User: The target is a WYL domain-containing protein: MSASETICRAIGTQRLLSFVYKGSIRTVEPYILGYEEGGGLTLSAVQVLGGSGKGFRSFSVEGISALAMSDRHFQRDHPDYNSRDRFFAQVICQI
The starting antibody Fv is: VH: EVTLKESGPALVKPTQTLTLTCTFSGFLLSRSLVQPGWIRQPPGKALEWLANILDEDIKVYNPSLKNRLTISKDTSKNQVVLTMTNMDPVDTATYYCARVGEKGFDVWGQGTMVTVSS VL: DIQMTQSPSSLSASVGDRVTITCLASEDIDDFLAWYQQKPGKAPKLLIYAADDLESGVPSRFSGSGSGTDYTLTISSLQPEDFATYYCQQDDASPPTFGGGTKVEIK

Structure prediction before any mutation:
């Protein structure tokens, strides 16, 4: 299963994702997968481990390794979620 | 109510391998969304992060020490184990087990002092 | 590695004083900064995460501020139990790194 397929399944089933990014283990609530204007495939998610839950972070999928979907679920209720985020030129999947 | 307890030798000779065990109480590693890890502190000096583990396939190490460190998780014993090879007197420190929850390193063990000397 | 420079390395203060401790990161850490309190012979205790969010059970006299590379821990009215060493720590980039510490002593 590709990284995109795993991420989109986690988004569609509202499951947490864990992965390594920039040498750190991240666990996130995934919201949007898409291409940004520069063509990079990017995950927009709320990071729930590692100190901040204040907003969305962008993770370049190229920089993600050890990607795993958790059995744990989350609720799609983050107040800063924007389904029309202009950061994305093309949305592949979103919550 | 969550506690972490370090165990291992207080004295190690140079070149020996150190093995430290962290035992978790008050929650199950198999069911918790946390990242157990290890941090050390030489006497009178700053803290230094060593390693974190989420799963056997998902672990990270301090790049300056990665050739010397192995971290593993034994969910059947509710334990995390750190192995550090080729110990040297500069590795003398208090070694802490800690976990990363939703907010940094939010729970720490009491620490165990390891002295490296001949 | 991101270097974390704390200042001052030590300070003396009286109960009731306002205390400020600064932490300078060698590069932008995007508010991925925590503050810890450590008393002699004890493990560090988390005070503040995400630069300005108080951990549960931490008194409101503690506050964090700053952004980018410059961060500050403030104790608005120092209490007897606040005499300790304080550390900042970034977790924006691996390895997570700690400042050298600031020892707060009774005057």
């Amino acid at each position: 299963m590709s990284a995109s397929e795993t991420i989109c399944r986690a988004i569609g089933t509202q499951r947490l994702l864990s992965f390594v990014y920039k040498g750190s283990i991240r666990t996130v609530e995934p919201y949007i997968l898409g291409y940004e204007e520069g063509g990079g495939l990017t995950l927009s998610a709320v990071q729930v481990l590692g100190g901040s839950g204040k907003g969305f972070r962008s993770f370049s999928v190229e920089g993600i390794s050890a990607l795993a979907m958790s059995d744990r679920h989350f609720q799609r209720d983050h107040p800063d979620y924007n389904s029309r985020d202009r950061f994305f030129a093309q949305v592949i999947c979103q919550i | 109510e969550v506690t972490l307890k370090e165990s291992g030798p207080a004295l190690v000779k140079p070149t020996q391998t150190l093995t430290l065990t962290c035992t978790f109480s008050g929650f199950l590693l198999s069911r918790s969304l946390v990242q157990p890890g290890w941090i050390r502190q030489p006497p009178g000096k700053a803290l230094e992060w060593l390693a974190n583990i989420l799963d056997e396939d998902i672990k990270v190490y301090n790049p300056s020490l990665k050739n010397r460190l192995t971290i593993s998780k034994d969910t059947s014993k509710n334990q995390v184990v750190l192995t550090m090879t080729n110990m040297d007197p500069v590795d003398t420190a208090t070694y802490y087990c800690a976990r990363v929850g939703e907010k940094g390193f939010d729970v720490w063990g009491q620490g165990t002092m390891v002295t490296v000397s001949s | 590695d991101i270097q974390m420079t704390q200042s001052p390395s030590s300070l003396s203060a009286s109960v009731g004083d306002r205390v400020t401790i600064t932490c300078l990161a060698s590069e932008d850490i995007d508010d991925f900064l925590a503050w810890y309190q450590q008393k002699p012979g004890k493990a560090p205790k988390l005070l503040i995460y995400a630069a300005d969010d108080l951990e549960s059970g931490v008194p409101s006299r503690f506050s964090g501020s700053g952004s980018g590379t410059d961060y500050t821990l403030t104790i608005s009215s120092l209490q007897p139990e606040d005499f300790a060493t304080y550390y900042c720590q970034q977790d924006d980039a691996s390895p997570p790194t700690f400042g050298g510490g600031t020892k707060v002593e009774i005057k």
Where do they meet?

Advisor: VH covers a hydrophobic patch formed by target V20, I25 and L49, while VL aspartates pair with target K54 and R57. Numbering is sequential along each chain, and residues without a VH or VL label are the target's. Every structure and binding outcome here is predicted, not measured.

User: How does a trial of L to S at VH position 28 and F to Y at VL position 32 rank against the start?

Advisor: Above it, by prediction, so it becomes the reference, the best design so far. VL Y32 still rests against S52 and R57 and adds a hydrogen bond to R57, plausibly through its hydroxyl. VL D92 gains a salt bridge to K22. VH position 28 makes no lasting contact either way, though its contribution isn't isolated.

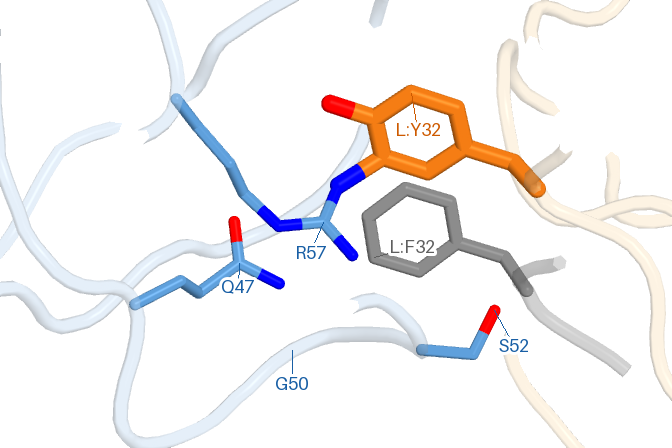
F to Y at VL position 32, old side chain gray and new orange, with target Q47, S52 and R57 in blue. Dashes in these pictures mark polar contacts in a single prediction; only those that persist from model to model count as bonds in the text.

User: Could E to I at VH position 102 and D to F at VL position 92 cost some grip?

Advisor: Yes, the predicted grip loosens. VH I102 settles against V48, but VL F92 trades the K22 salt bridge for a backbone hydrogen bond to R26. Losing that charge pair may be the cost.

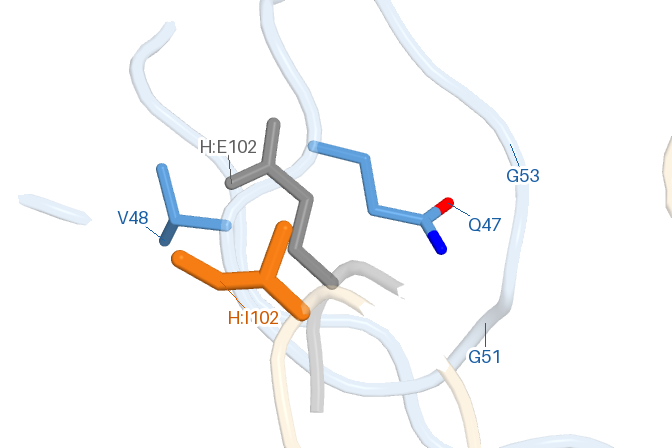
E to I at VH position 102, with target V48 and G51.

User: Would L to V at VH position 33 and K to N at VH position 103 raise or lower binding?

Advisor: Lower it, the predictions say. The shorter VH V33 keeps R72 but loses T27 and L49, and VH R31 loses its backbone hydrogen bond to R72. VH position 103 only grazes the target either way.

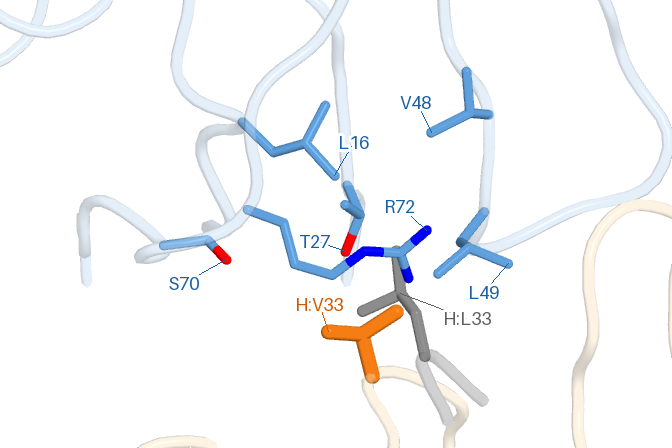
L to V at VH position 33, with target T27, L49 and R72.

User: Does L to V at VH position 33, with D to E at VL position 92 and P to L at VL position 96, make the binder less effective?

Advisor: No, it is predicted to be about equally effective, so the reference stays. VH V33 loses T27, and VL L96 merely brushes S24. VL E92, still acidic, keeps the K22 salt bridge and adds a backbone hydrogen bond to R26. New VL contacts with Q47 and S52 may offset the losses.

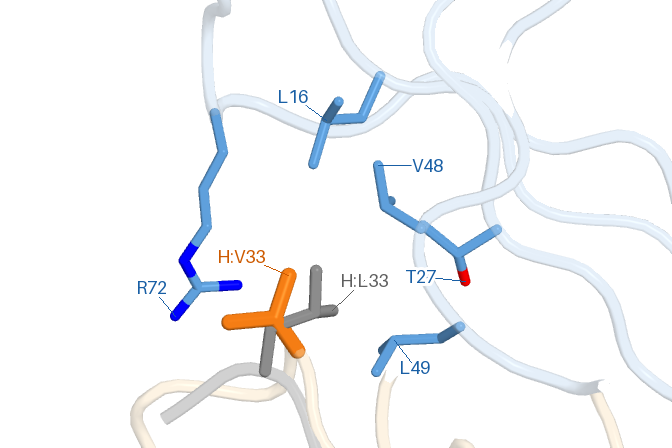
L to V at VH position 33, with target L16, T27, L49 and R72.

User: Do L to E at VH position 33, K to F at VH position 59 and S to Q at VL position 94 weaken or strengthen binding?

Advisor: They weaken predicted binding greatly, leaving no reliable placement on the target. In the reference, VH L33 lies against T27, L49 and R72, VH K59 skims I25, and VL S94 hydrogen-bonds to the K22 and G23 backbone. Charge beside L49 or bulk beside G23 could be responsible.

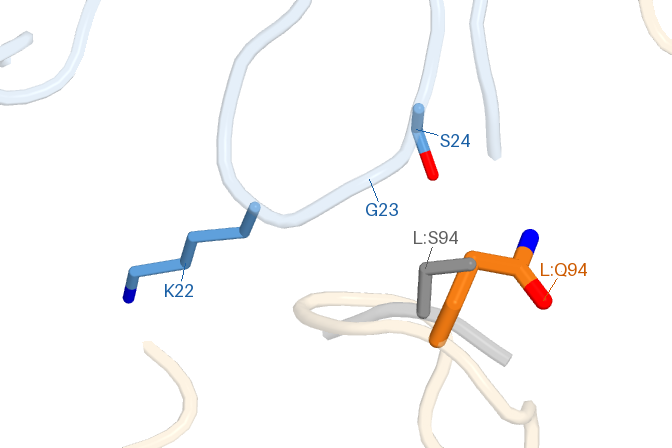
S to Q at VL position 94, with target K22, G23 and S24.

User: Are V to W at VH position 60, K to N at VH position 103 and Y to L at VL position 32 harmful or helpful?

Advisor: Very harmful, as modelled, with no dependable complex to inspect. Tryptophan may crowd the spot VH V60 fills against V20, G23 and I25, and leucine cannot reproduce the hydrogen bond from VL Y32 to R57.

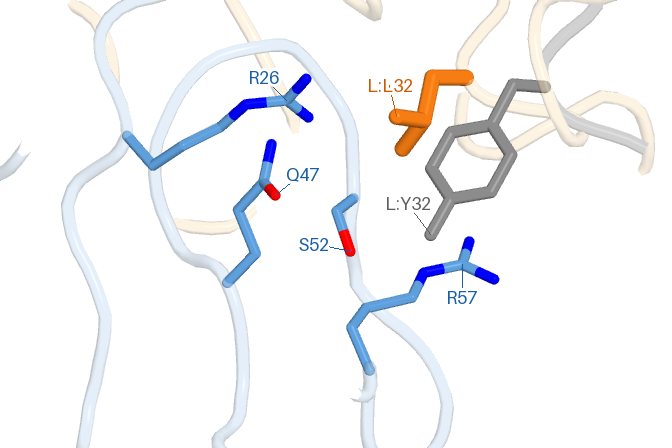
Y to L at VL position 32, with target S52 and R57.

User: Where does G to S at VH position 104, with Y to E at VL position 32 and S to Y at VL position 94, rank?

Advisor: Below the reference, by prediction. VL E32 hydrogen-bonds to S52 but loses R57, suggesting that opposite charge alone cannot replace the ring. VL Y94 still meets G23 but loses the hydrogen bonds to K22 and G23. VH S104 makes no lasting contact.

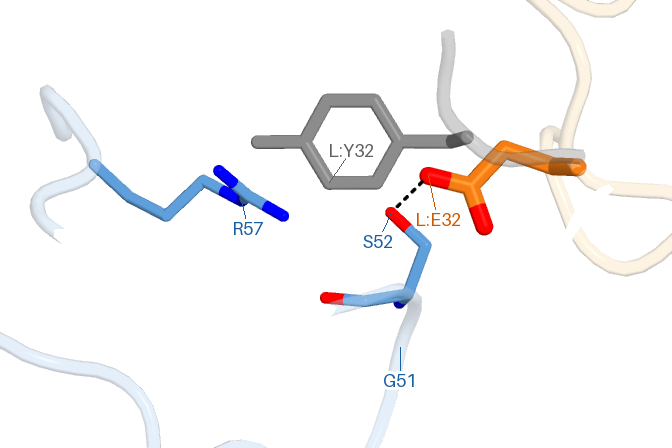
Y to E at VL position 32, with target G51, S52 and R57.

User: Could V to L at VH position 60, G to L at VH position 101 and A to L at VL position 50 cost some grip?

Advisor: Yes, the computed grip loosens sharply, and the binder's placement becomes uncertain. VH G101 and VL A50 lie along the target's glycine-rich loop, V48 to G53, where leucines may not fit. VH L60 also adds bulk where valine meets I25.

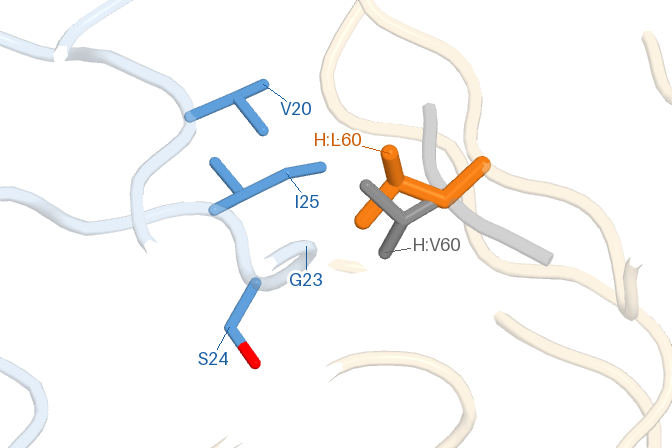
V to L at VH position 60, with target V20, G23, S24 and I25.

User: Would Q to Y at position 35, V to L at position 60 and G to H at position 104, all in VH, raise or lower binding?

Advisor: They are expected to lower it. VH Y35 touches I25 without glutamine's hydrogen bond, VH L60 loses G23, and VH H104 finds no stable partner. The binder shifts, parting VH L33 from L49 and VH I58 from I25, perhaps to accommodate the larger side chains.

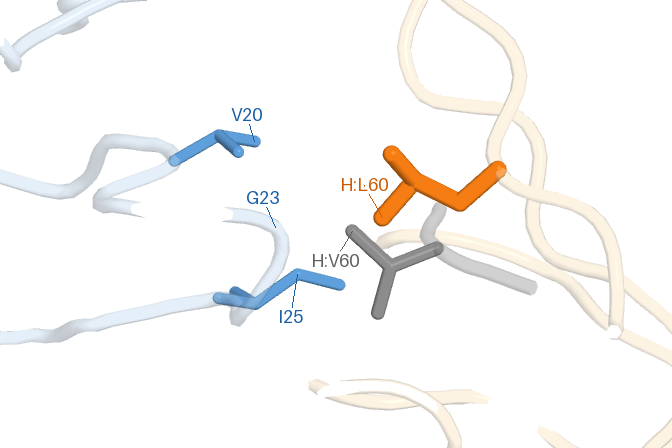
V to L at VH position 60, with target V20, G23 and I25.

User: Do Q to E at position 35, E to I at position 102 and K to G at position 103, all in VH, make the binder less effective?

Advisor: No, more effective in the predictions, and this becomes the reference. VH I102 forms a backbone hydrogen bond with G51, possibly helped by flexibility at VH G103. VH E35 loses its hydrogen bond to I25 but stays against it. VH V100 gains L49, and VL Y32 gains R26 and Q47. No single replacement can take the credit.

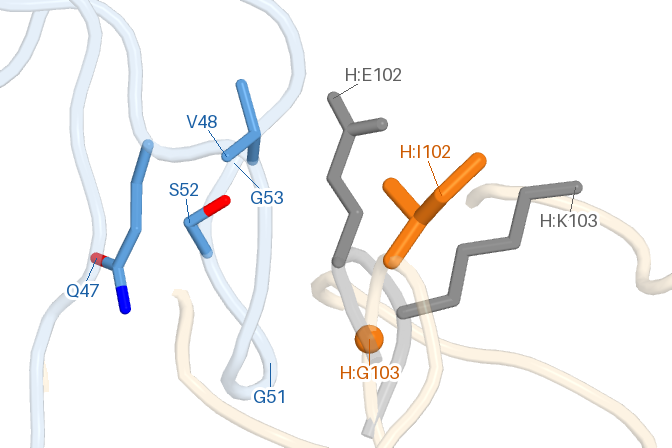
E to I at VH position 102 and K to G at VH position 103, with target G51 and S52.

User: Do I to Y at VH position 58, G to W at VH position 101 and Y to L at VL position 32 weaken or strengthen binding?

Advisor: They weaken modelled binding severely, and no trustworthy arrangement emerges. In the reference, VH I58 meets S18 and I25, VH G101 bonds to the G50 backbone, and VL Y32 hydrogen-bonds to Q47. Crowding in VH or losing the VL tyrosine could explain it.

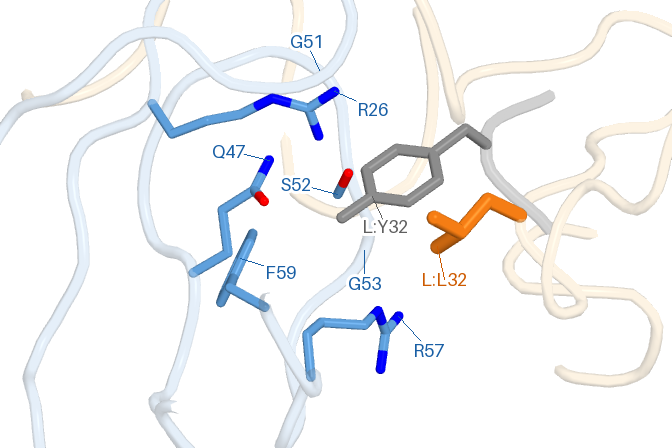
Y to L at VL position 32, with target R26, Q47 and R57.

User: Are P to A at VH position 36, D to S at VL position 91 and S to A at VL position 94 harmful or helpful?

Advisor: Helpful, as computed, so all three join the reference. VL A94 keeps the K22 backbone bond and G23 contact, which need no hydroxyl. Yet VL S91 loses a backbone bond to R26, VH L33 loses T27 and L49, and VH position 36 stays off the interface. The contacts don't explain the gain.

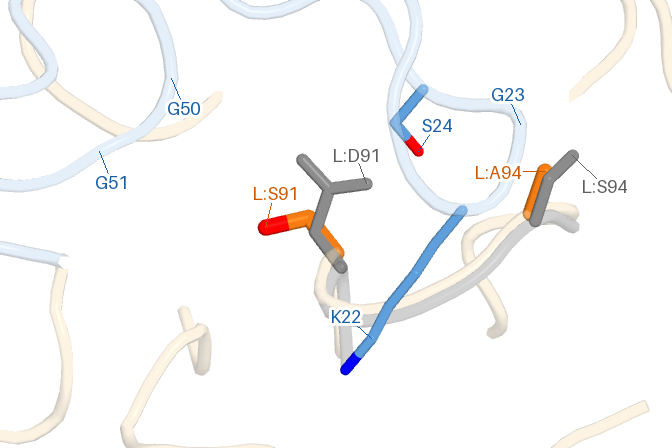
S to A at VL position 94 and D to S at VL position 91, with target K22, G23 and G50.

User: How do L to M at VH position 33 and E to K at VH position 56 rank?

Advisor: About level with the reference in predicted binding, so neither is kept. VH M33 leans on R72 as leucine does, and VH position 56 has no lasting contact with either charge.

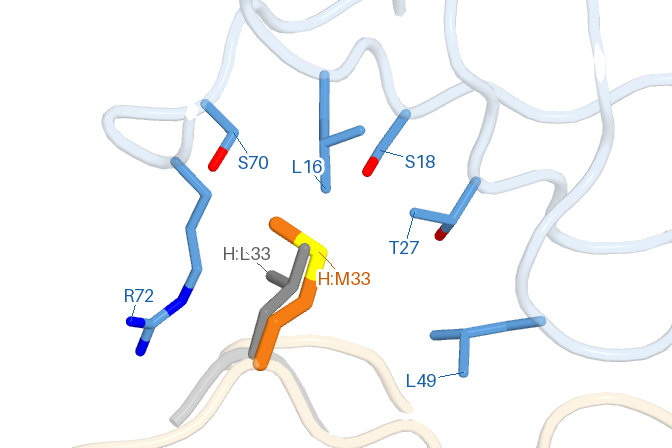
L to M at VH position 33, with target T27, L49 and R72.

User: Could S to P at VH position 32, L to M at VH position 33 and D to F at VL position 92 cost some grip?

Advisor: Yes, the modelled grip loosens, although VH M33 adds S18, T27 and S70. VL F92 cannot form the K22 salt bridge, and VH R31 loses its R72 bond, perhaps because the neighbouring proline constrains the backbone.

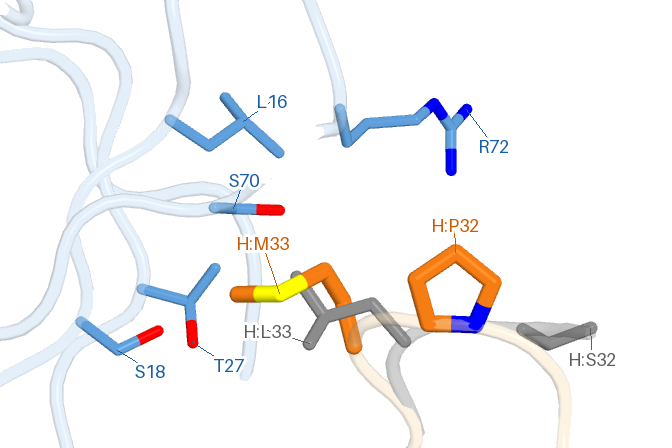
L to M at VH position 33 and S to P at VH position 32, with target S18, T27, S70 and R72.

User: Would G to L at VH position 104 and D to S at VL position 52 raise or lower binding?

Advisor: Neither; predicted binding hardly moves, and the reference stays. VH L104 nestles against G50 and VH L33 gains contacts, possibly balancing losses that include the salt bridge from VL D52 to K54.

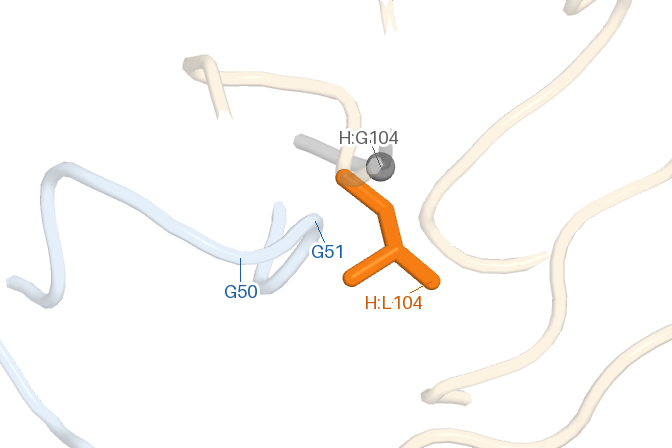
G to L at VH position 104, with target G50 and G51.

User: Which design is best overall?

Advisor: The current reference, predicted to bind far better than the start. It carries VH S28, E35, A36, I102 and G103, and VL Y32, S91 and A94.
Its sequence is: VH: EVTLKESGPALVKPTQTLTLTCTFSGFSLSRSLVEAGWIRQPPGKALEWLANILDEDIKVYNPSLKNRLTISKDTSKNQVVLTMTNMDPVDTATYYCARVGIGGFDVWGQGTMVTVSS VL: DIQMTQSPSSLSASVGDRVTITCLASEDIDDYLAWYQQKPGKAPKLLIYAADDLESGVPSRFSGSGSGTDYTLTISSLQPEDFATYYCQQSDAAPPTFGGGTKVEIK

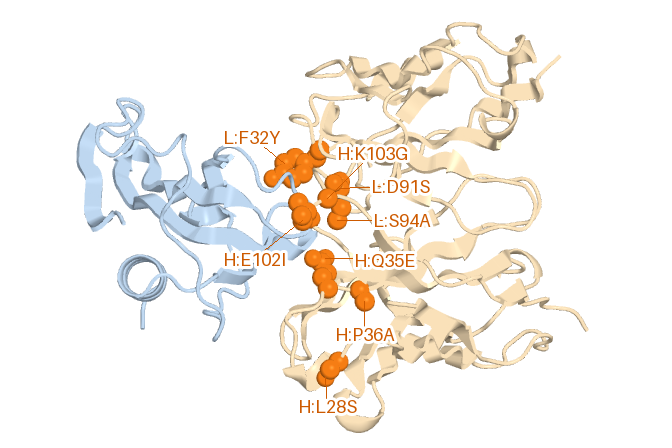
The final complex, target pale blue and binder pale orange, with side chains that differ from the start as orange spheres.

User: What does this target want from a binder?

Advisor: The predictions favor hydrophobic VH L54, I58 and V60 around target I25, and VH G101 and I102 pairing backbone to backbone with target G50 and G51. They favor VL Y32 for hydrogen bonds to target R26, Q47 and R57, an acid at VL position 92 facing K22, and a small residue at VL position 94 beside G23. Other VL aspartates complement K54 and R57.

They disfavor extra bulk at VH positions 60 and 101 or VL position 94, leucine or glutamate at VL position 32, and phenylalanine at VL position 92. Each caution is inferred from replacements made in combination.